Minibinder variants against the L-lactate utilization operon repressor

The target was the L-lactate utilization operon repressor from Enterobacteriaceae.

Target sequence: MLANDYDPRLIAAMSEVRNLVEPAIARWAAERATSNDLARIESALNDMVANNQHRDAFNEADIRYHEAVLESVHNPVLQQLSIAISSLQRAVFERTWMGDEANMPRTLQEHKALYDAIRHQDSAAAEQAALTMIASSTKRLKDIT

Starting binder sequence: SLEETLDRLFRIHRELQPPDSRPGRVAQRLRDLFEESDSPEEKQVAIALLLLAVIVAQEEAAR

A model of the two together, with the target as the first chain:
């Protein structure tokens, strides 16, 4: 796929940054999410579930899910950074999708667990859910590269 | 310039995280990737990732 022309070292660095950043973002989202934020996360999660057999629609919903979580932190600089790295995120997703089809129920449960932790304002559970999700996608990325 | 932005962010990160910590090693890798790349788009991505790391480091220090 032409969208996958990124240097493999940059793909690997993205994973390392995600391991540092995404758990903290999840923790902060659980602390700061409003009712409107939760609705946006839930809407994206529902679209992931509805489109679990449709690669492009699932990918778009997954991206919206992670954008909604980041927006729940209410830090405009983080939102702009998410936009700036969106094509790298898309490239990582496309790689992990091919390795993740057999594991779709687990992937959806991992996203639901994070949403539930944020909804319950459980920062520790949100952080752990994000770590689990990142570990799963990182392992699948390594298996297919 | 992109180089000035990278240098500033890296310096801020070094004020917050030791070079031999996991976050510090990630920051070094981002700087190395920036310097090795000929692609302005990849350089901008490396800067965006480093800024993410800085924001996280700053928020953790404030906790």
């Amino acid at each position: 796929m032409l969208a996958n022309d990124y240097d493999p070292r940059l793909i690997a660095a993205m994973s390392e940054v995600r391991n540092l950043v995404e758990p903290a973002i999840a923790r902060w989202a659980a602390e700061r999410a409003t009712s409107n934020d939760l609705a946006r996360i839930e809407s994206a999660l529902n679209d992931m579930v509805a489109n679990n057999q449709h690669r492009d629609a699932f990918n778009e919903a997954d991206i919206r899910y992670h954008e909604a979580v980041l927006e729940s932190v209410h830090n405009p600089v983080l939102q702009q950074l998410s936009i700036a790295i969106s094509s790298l995120q898309r490239a990582v997703f496309e790689r992990t999708w091919m390795g993740d089809e057999a594991n779709m129920p687990r992937t959806l449960q991992e996203h639901k667990a994070l949403y539930d932790a944020i909804r319950h304002q459980d920062s520790a559970a949100a952080e752990q859910a994000a770590l689990t999700m990142i570990a799963s996608s990182t392992k699948r990325l390594k298996d297919i590269t | 310039s992109l180089e000035e932005t990278l240098d500033r962010l890296f310096r801020i990160h070094r004020e917050l995280q030791p070079p031999d910590s996991r976050p510090g090693r990630v920051a070094q890798r981002l700087r190395d990737l920036f310097e090795e790349s000929d692609s302005p788009e990849e350089k901008q991505v490396a800067i965006a990732l480093l800024l993410l790391a800085v924001i996280v480091a700053q928020e953790e220090a404030a906790r």

All structures and binding effects described here were computed, and none was measured.

Mutant 1. Introducing Ile55 to Leu and Glu60 to Arg into the starting binder, the first baseline, gave a decline in predicted binding. Ile55 had rested against target Val77 and Leu78, and Glu60 had formed a salt bridge with target Arg27. The mutant could not be placed reliably, so repulsion between the two arginines was only a possible cause.

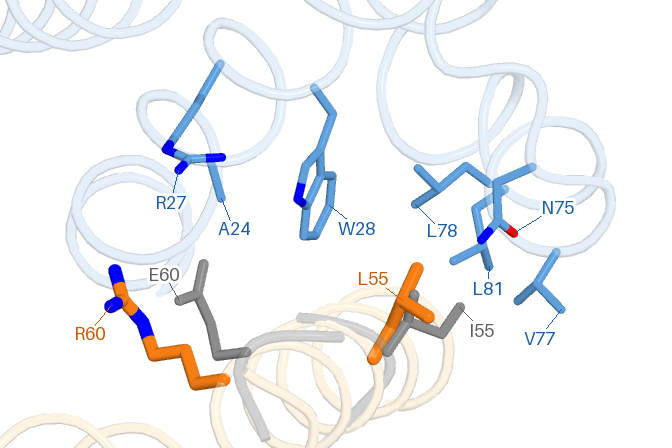
Ile55 to Leu and Glu60 to Arg near target Arg27, Val77 and Leu78, with old side chains gray, new ones orange and target residues blue. Throughout, dashed lines are the polar contacts of just the one model drawn; only those that persist from model to model count as bonds in the text.

Mutant 2. With Val26 to Arg and Ile55 to Met, the binder was predicted to bind less readily. No dependable model of the complex emerged. Val26 had lain against target Leu20, a nonpolar partner that probably suited arginine poorly, though Met55 may also have contributed.

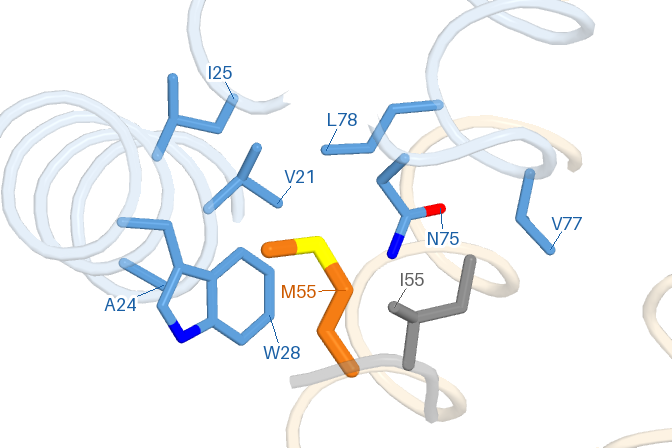
Ile55 to Met near target Trp28, Val77 and Leu78.

Mutant 3. The predicted effect of Val26 to Ile and Glu59 to Leu, judged against the baseline, was a reduction in binding. The new contacts were uncertain. Isoleucine added bulk where valine had met target Leu20, and leucine could not keep the salt bridge from Glu59 to target Arg32; either might have mattered.

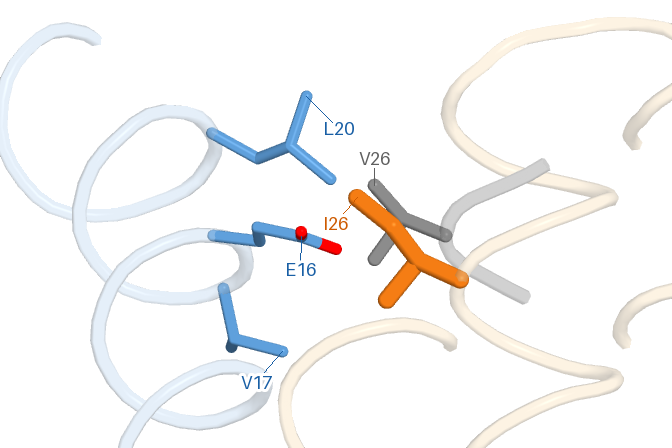
Val26 to Ile beside target Glu16, Val17 and Leu20.

Mutant 4. Grafting Leu30 to Val onto the baseline loosened its modelled grip on the target. Leu30 had only grazed target Ala13 and Val17, and the mutant's bound position was unresolved. Valine is shorter and less suited to a helix, so it may have supported the binder's second helix less well.

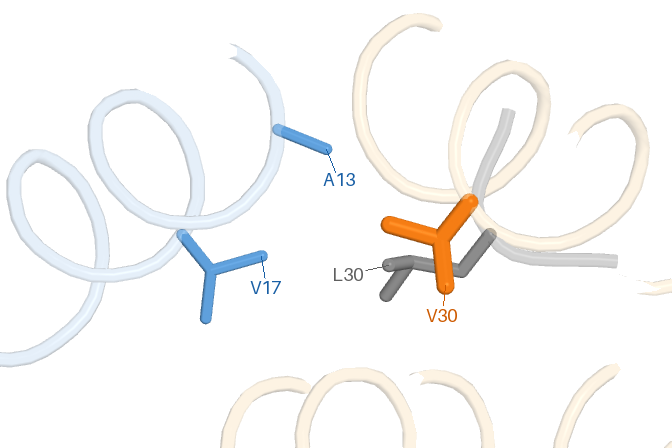
Leu30 to Val opposite target Ala13 and Val17.

Mutant 5. Introducing Ala48 to Asp gave a large improvement in predicted binding. In the binder's third helix, Ala48 had lightly touched target Leu81 and Ile85, and Asp48 touched target Leu81 and Ala84 just as lightly. Binder Val45 gained a contact with target Tyr6, but these small shifts did not explain so large an effect. This mutant became the baseline.

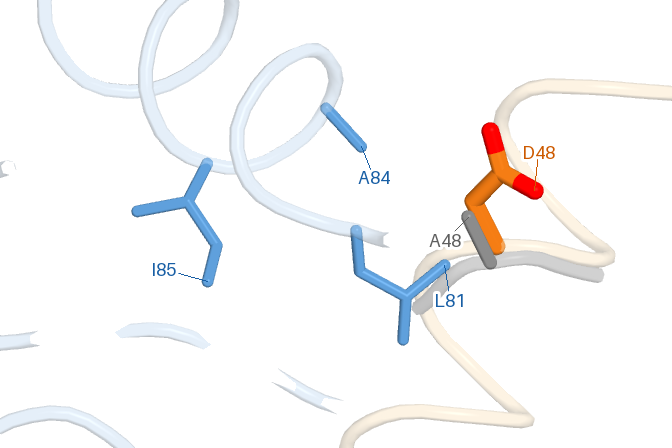
Ala48 to Asp beside target Leu81, Ala84 and Ile85.

Mutant 6. Carrying Glu41 to Val and Leu52 to Ala, the binder was expected to bind less readily. Val41 lost the hydrogen bond from Glu41 to target Tyr6, and binder Val45 also left that ring. Leu52 had nestled against target Val21 and Leu81, which alanine scarcely reached. Both the lost bond and an underfilled hydrophobic patch were plausible causes.

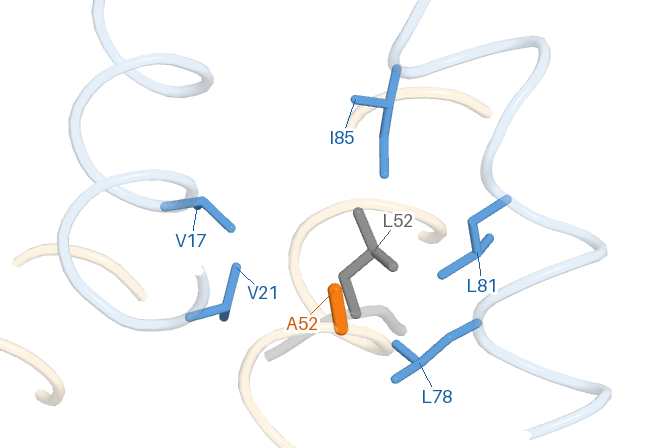
Leu52 to Ala among target Val17, Val21, Leu78 and Leu81.

Mutant 7. The computed effect of Ile55 to Val and Val56 to Ala was a reduction in binding relative to the baseline. Position 55 traded target Val77 and Leu78 for Trp28, while position 56 kept target Val21 but lost Trp28. The salt bridge from binder Glu60 to target Arg27 also disappeared, suggesting that this end of the helix sat less well.

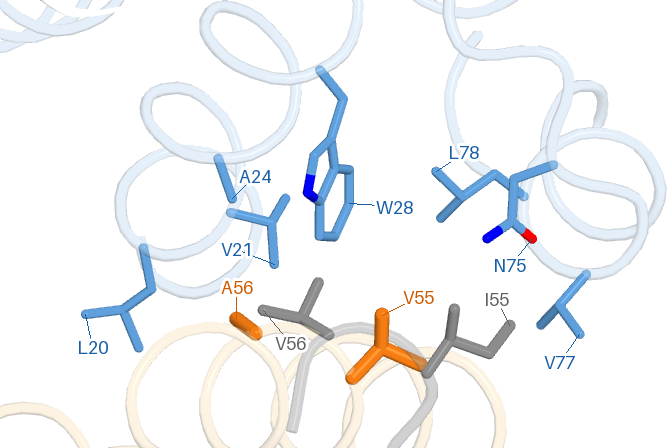
Ile55 to Val and Val56 to Ala near target Val21, Trp28, Val77 and Leu78.

Mutant 8. Grafting Arg29 to Tyr and Val45 to Trp onto the baseline greatly loosened its predicted grip. Tyr29 gave up the salt bridge to target Glu16 for a hydrogen bond to the backbone of target Arg9 and contact with target Ala13. Trp45 added target Met14 to valine's partners, Tyr6 and Leu10, and binder Leu30 met target Val17. The lost charge pair or the bulk of tryptophan may have outweighed these additions.

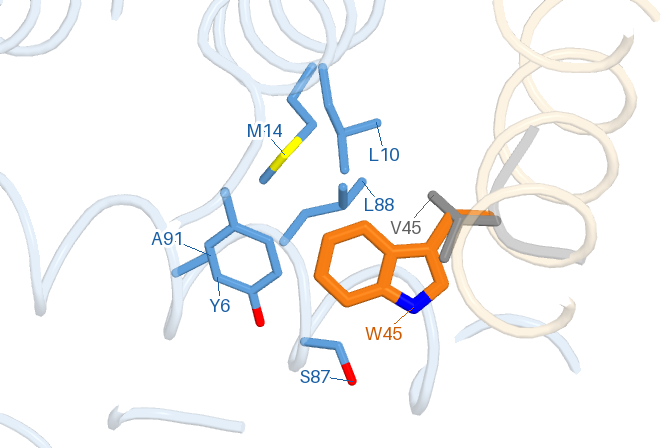
Val45 to Trp near target Tyr6, Leu10 and Met14.

Mutant 9. Introducing Ala53 to Leu and Ile55 to Ala brought a large improvement in computed binding. Ala53 had hardly reached target Val21, whereas Leu53 settled against target Val17 and Leu20. Ala55 still met target Val77 and Leu78, and binder Arg63 gained a salt bridge to target Glu31. Leucine plausibly filled hydrophobic space while alanine eased a tight fit, but their shares were not separated. Both entered the baseline.

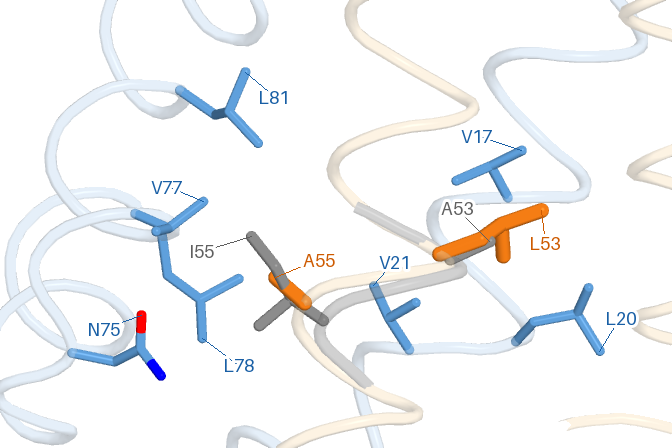
Ala53 to Leu and Ile55 to Ala with target Val17, Leu20, Val77 and Leu78.

Mutant 10. With Glu36 to Ser and Leu53 to Arg, the binder was predicted to bind far less readily. Ser36 lost the salt bridge to target Arg9, and Arg53 merely skimmed target Val17, Leu20 and Val21. Replacing leucine's close fit with a charge on this nonpolar surface was a likely cost, though it was not tested alone.

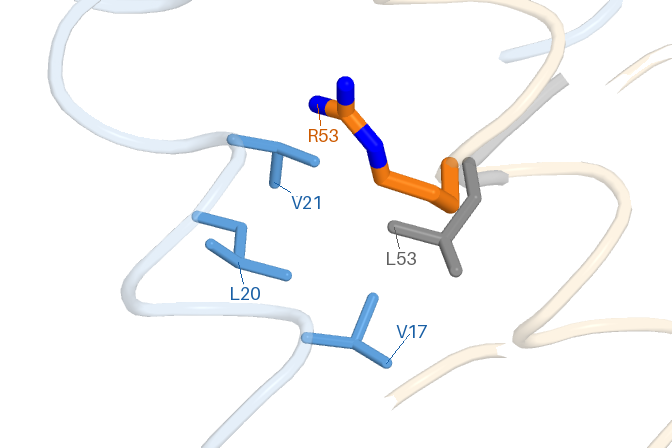
Leu53 to Arg facing target Val17, Leu20 and Val21.

Mutant 11. The effect of Leu30 to Ser, judged against the baseline, was a large reduction in predicted binding. Leucine had brushed target Ala13 and Val17, and serine brushed only Val17. Binder Val26, Arg29 and Val45 actually gained contacts, so the interface did not account for the drop. As in mutant 4, leucine may have been needed to support the binder's own structure.

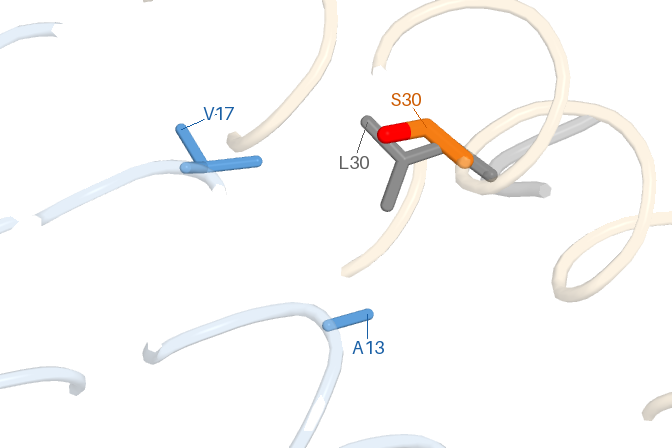
Leu30 to Ser opposite target Ala13 and Val17.

Mutant 12. Grafting Glu36 to Ser and Asp48 to Ala onto the baseline loosened its modelled grip. The salt bridge to target Arg9 was again lost. Asp48 had leaned on target Ala84, whereas alanine only grazed target Ile85. The result agreed with the preference for aspartate in mutant 5, although Ser36 could have contributed.

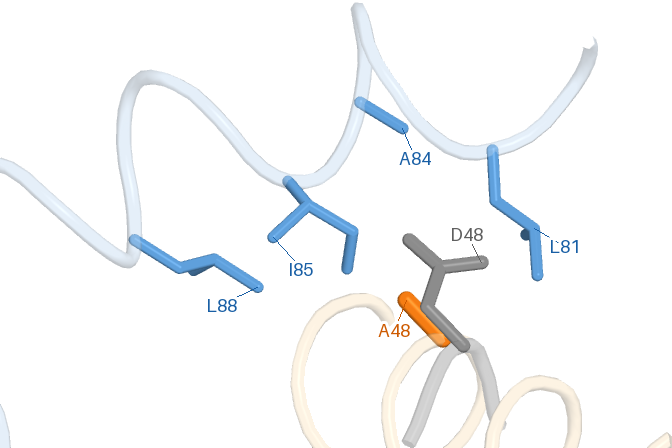
Asp48 to Ala beside target Leu81, Ala84 and Ile85.

Mutant 13. Introducing Leu49 to Phe and Arg63 to Met gave an improvement in predicted binding. Phe49 kept target Met14 and Val17 and also reached Ala84 and Leu88, so the larger ring appeared to span more hydrophobic surface. Met63 stayed on target Trp28 without arginine's salt bridge to target Glu31. Binder Val26 and Leu30 gained contacts around target Ala13, while Leu53 lost target Leu20. This mutant became the baseline.

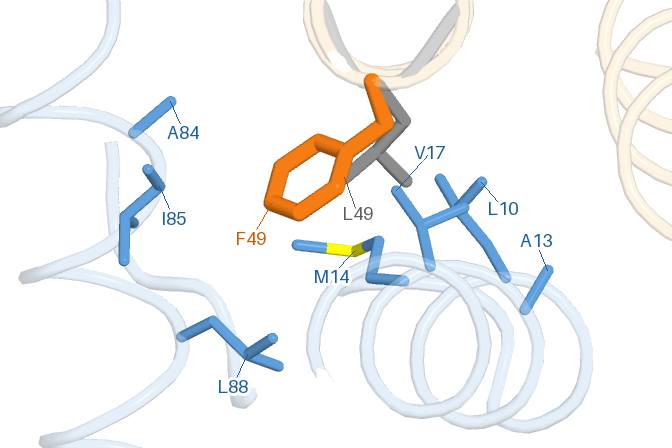
Leu49 to Phe among target Met14, Val17, Ala84 and Leu88.

Mutant 14. Carrying Phe49 to Val and Glu59 to Asp, the binder was expected to bind far less readily. Val49 fell short of target Ala84 and Leu88. Asp59 kept target Trp28 but lost the salt bridge to target Arg32 and the hydrogen bond to target Asn75. Binder Val26 and Leu52 also shed contacts. Both new side chains may simply have been too short.

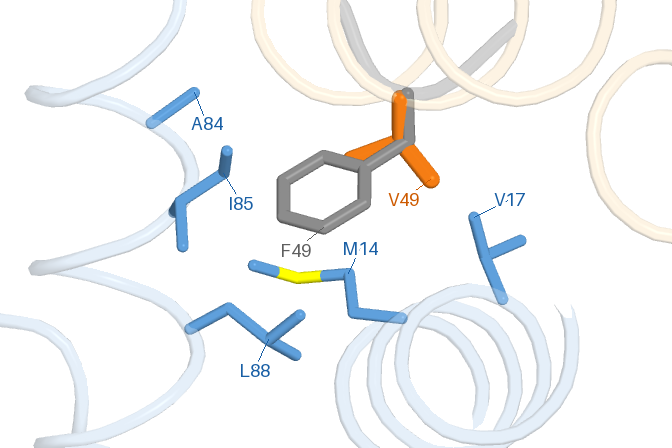
Phe49 to Val among target Met14, Val17, Ala84 and Leu88.

Mutant 15. The effect of Met63 to Arg on predicted binding was about neutral, and the baseline kept methionine. Met63 had lain against target Trp28, whereas arginine found no lasting partner. This terminal residue seemed to matter little, which pointed to Phe49 as the source of the gain in mutant 13.

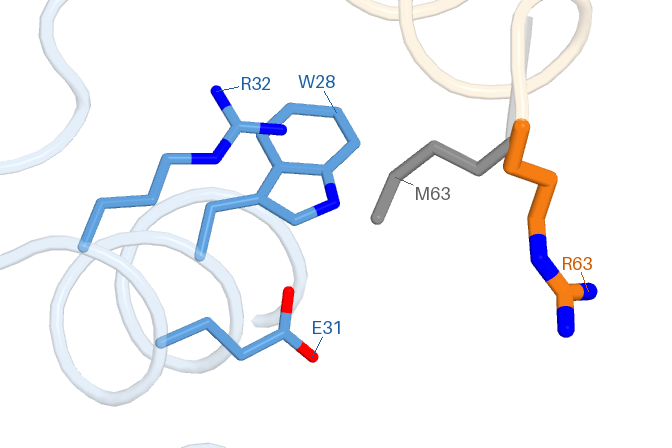
Met63 to Arg near target Trp28, Glu31 and Arg32.

Mutant 16. Grafting Pro23 to Trp and Val56 to Leu onto the baseline greatly loosened its computed grip. Position 23 still met target Leu20, and position 56 still met target Val21 and Trp28. Binder Glu41 gained a hydrogen bond to target Tyr6, but Val26 lost target Ala13 and Asp48 lost target Leu81. The added bulk may have shifted the binder, though the contacts gave no clear cause.

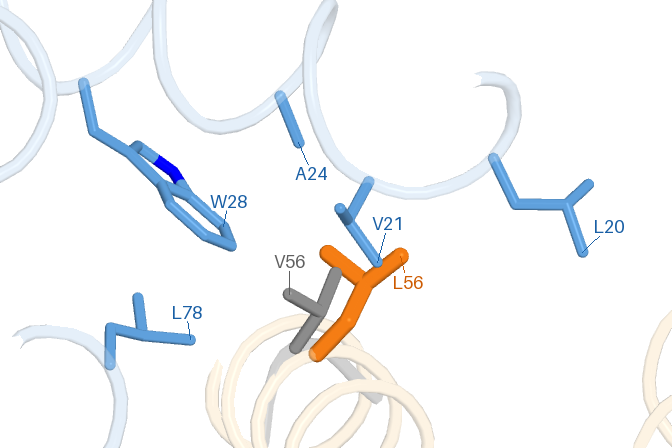
Val56 to Leu beside target Val21, Ala24 and Trp28.

Mutant 17. Introducing Val45 to Met and Glu59 to Thr led to a decline in predicted binding. Met45 retained target Tyr6 and Leu10 but lost Met14. Thr59 touched target Trp28 and Leu78, without glutamate's polar links to target Arg32 and Asn75. Their loss was a plausible cause, as was the longer side chain at position 45.

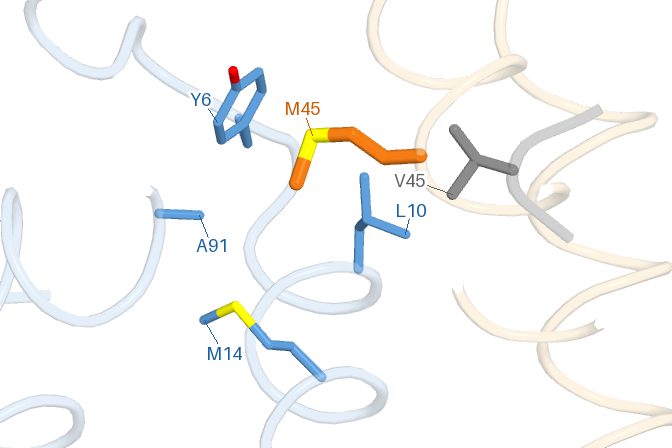
Val45 to Met near target Tyr6, Leu10 and Met14.

Mutant 18. With Glu36 to Leu and Val45 to Ala, the binder was predicted to bind more readily, and both substitutions were kept. Leu36 only grazed target Arg9, so the former salt bridge appeared dispensable. Ala45 retained target Tyr6 and Met14 while giving up Leu10. A small, helix-favoring residue may have seated better here, but neither substitution was isolated and no added contact explained the gain.

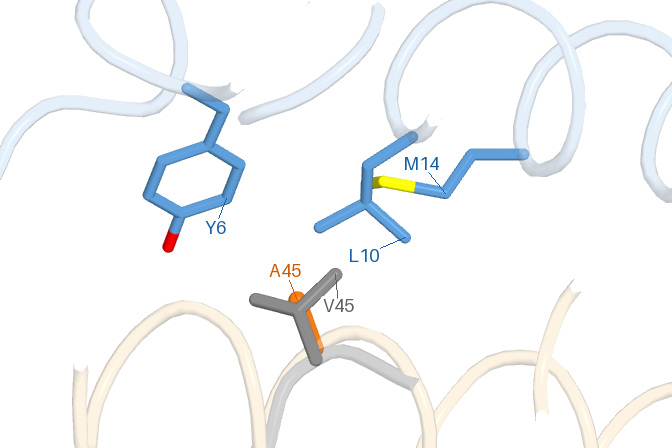
Val45 to Ala near target Tyr6, Leu10 and Met14.

Mutant 18 was the best design overall, with far better predicted binding than the start. It carried Glu36 to Leu, Val45 to Ala, Ala48 to Asp, Leu49 to Phe, Ala53 to Leu, Ile55 to Ala and Arg63 to Met.

Final binder sequence: SLEETLDRLFRIHRELQPPDSRPGRVAQRLRDLFELSDSPEEKQAAIDFLLLLVAVAQEEAAM

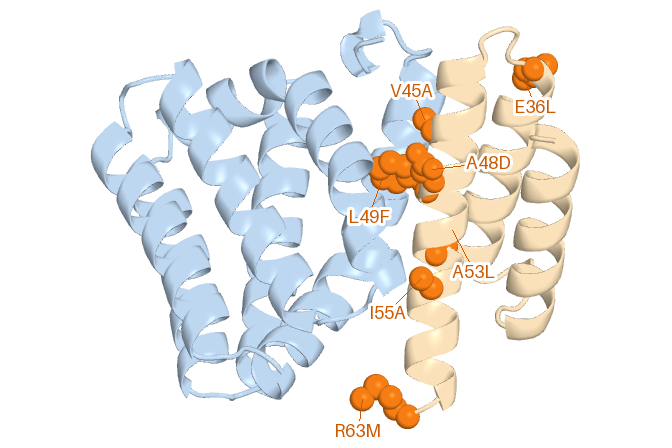
The whole final complex, with the target pale blue, the binder pale orange and side chains that differ from the start as orange spheres.

The predictions favored a hydrophobic center on the binder's third helix: an aromatic Phe49 reaching from target Met14 and Val17 to Ala84 and Leu88, Leu52 against target Val21 and Leu81, and Leu53 against target Val17. Around it they favored small side chains, with alanine at binder positions 45 and 55 and valine at 56, although that evidence came from paired substitutions. Single substitutions supported Asp48 and, on the second helix, Leu30, near which Val26 provided further nonpolar contact.

At the edges, the favored design paired binder Arg22 and Arg29 with target Glu16, Glu59 with target Arg32 and Asn75, and Glu60 with target Arg27. Binder positions 36 and 63 did not appear to need a charge. Allowing for the uncertainty of paired changes, the predictions argued against arginine at binder positions 26, 53 or 60, shorter side chains at 30, 49, 52 or 59, and added bulk at 23, 45 or 56.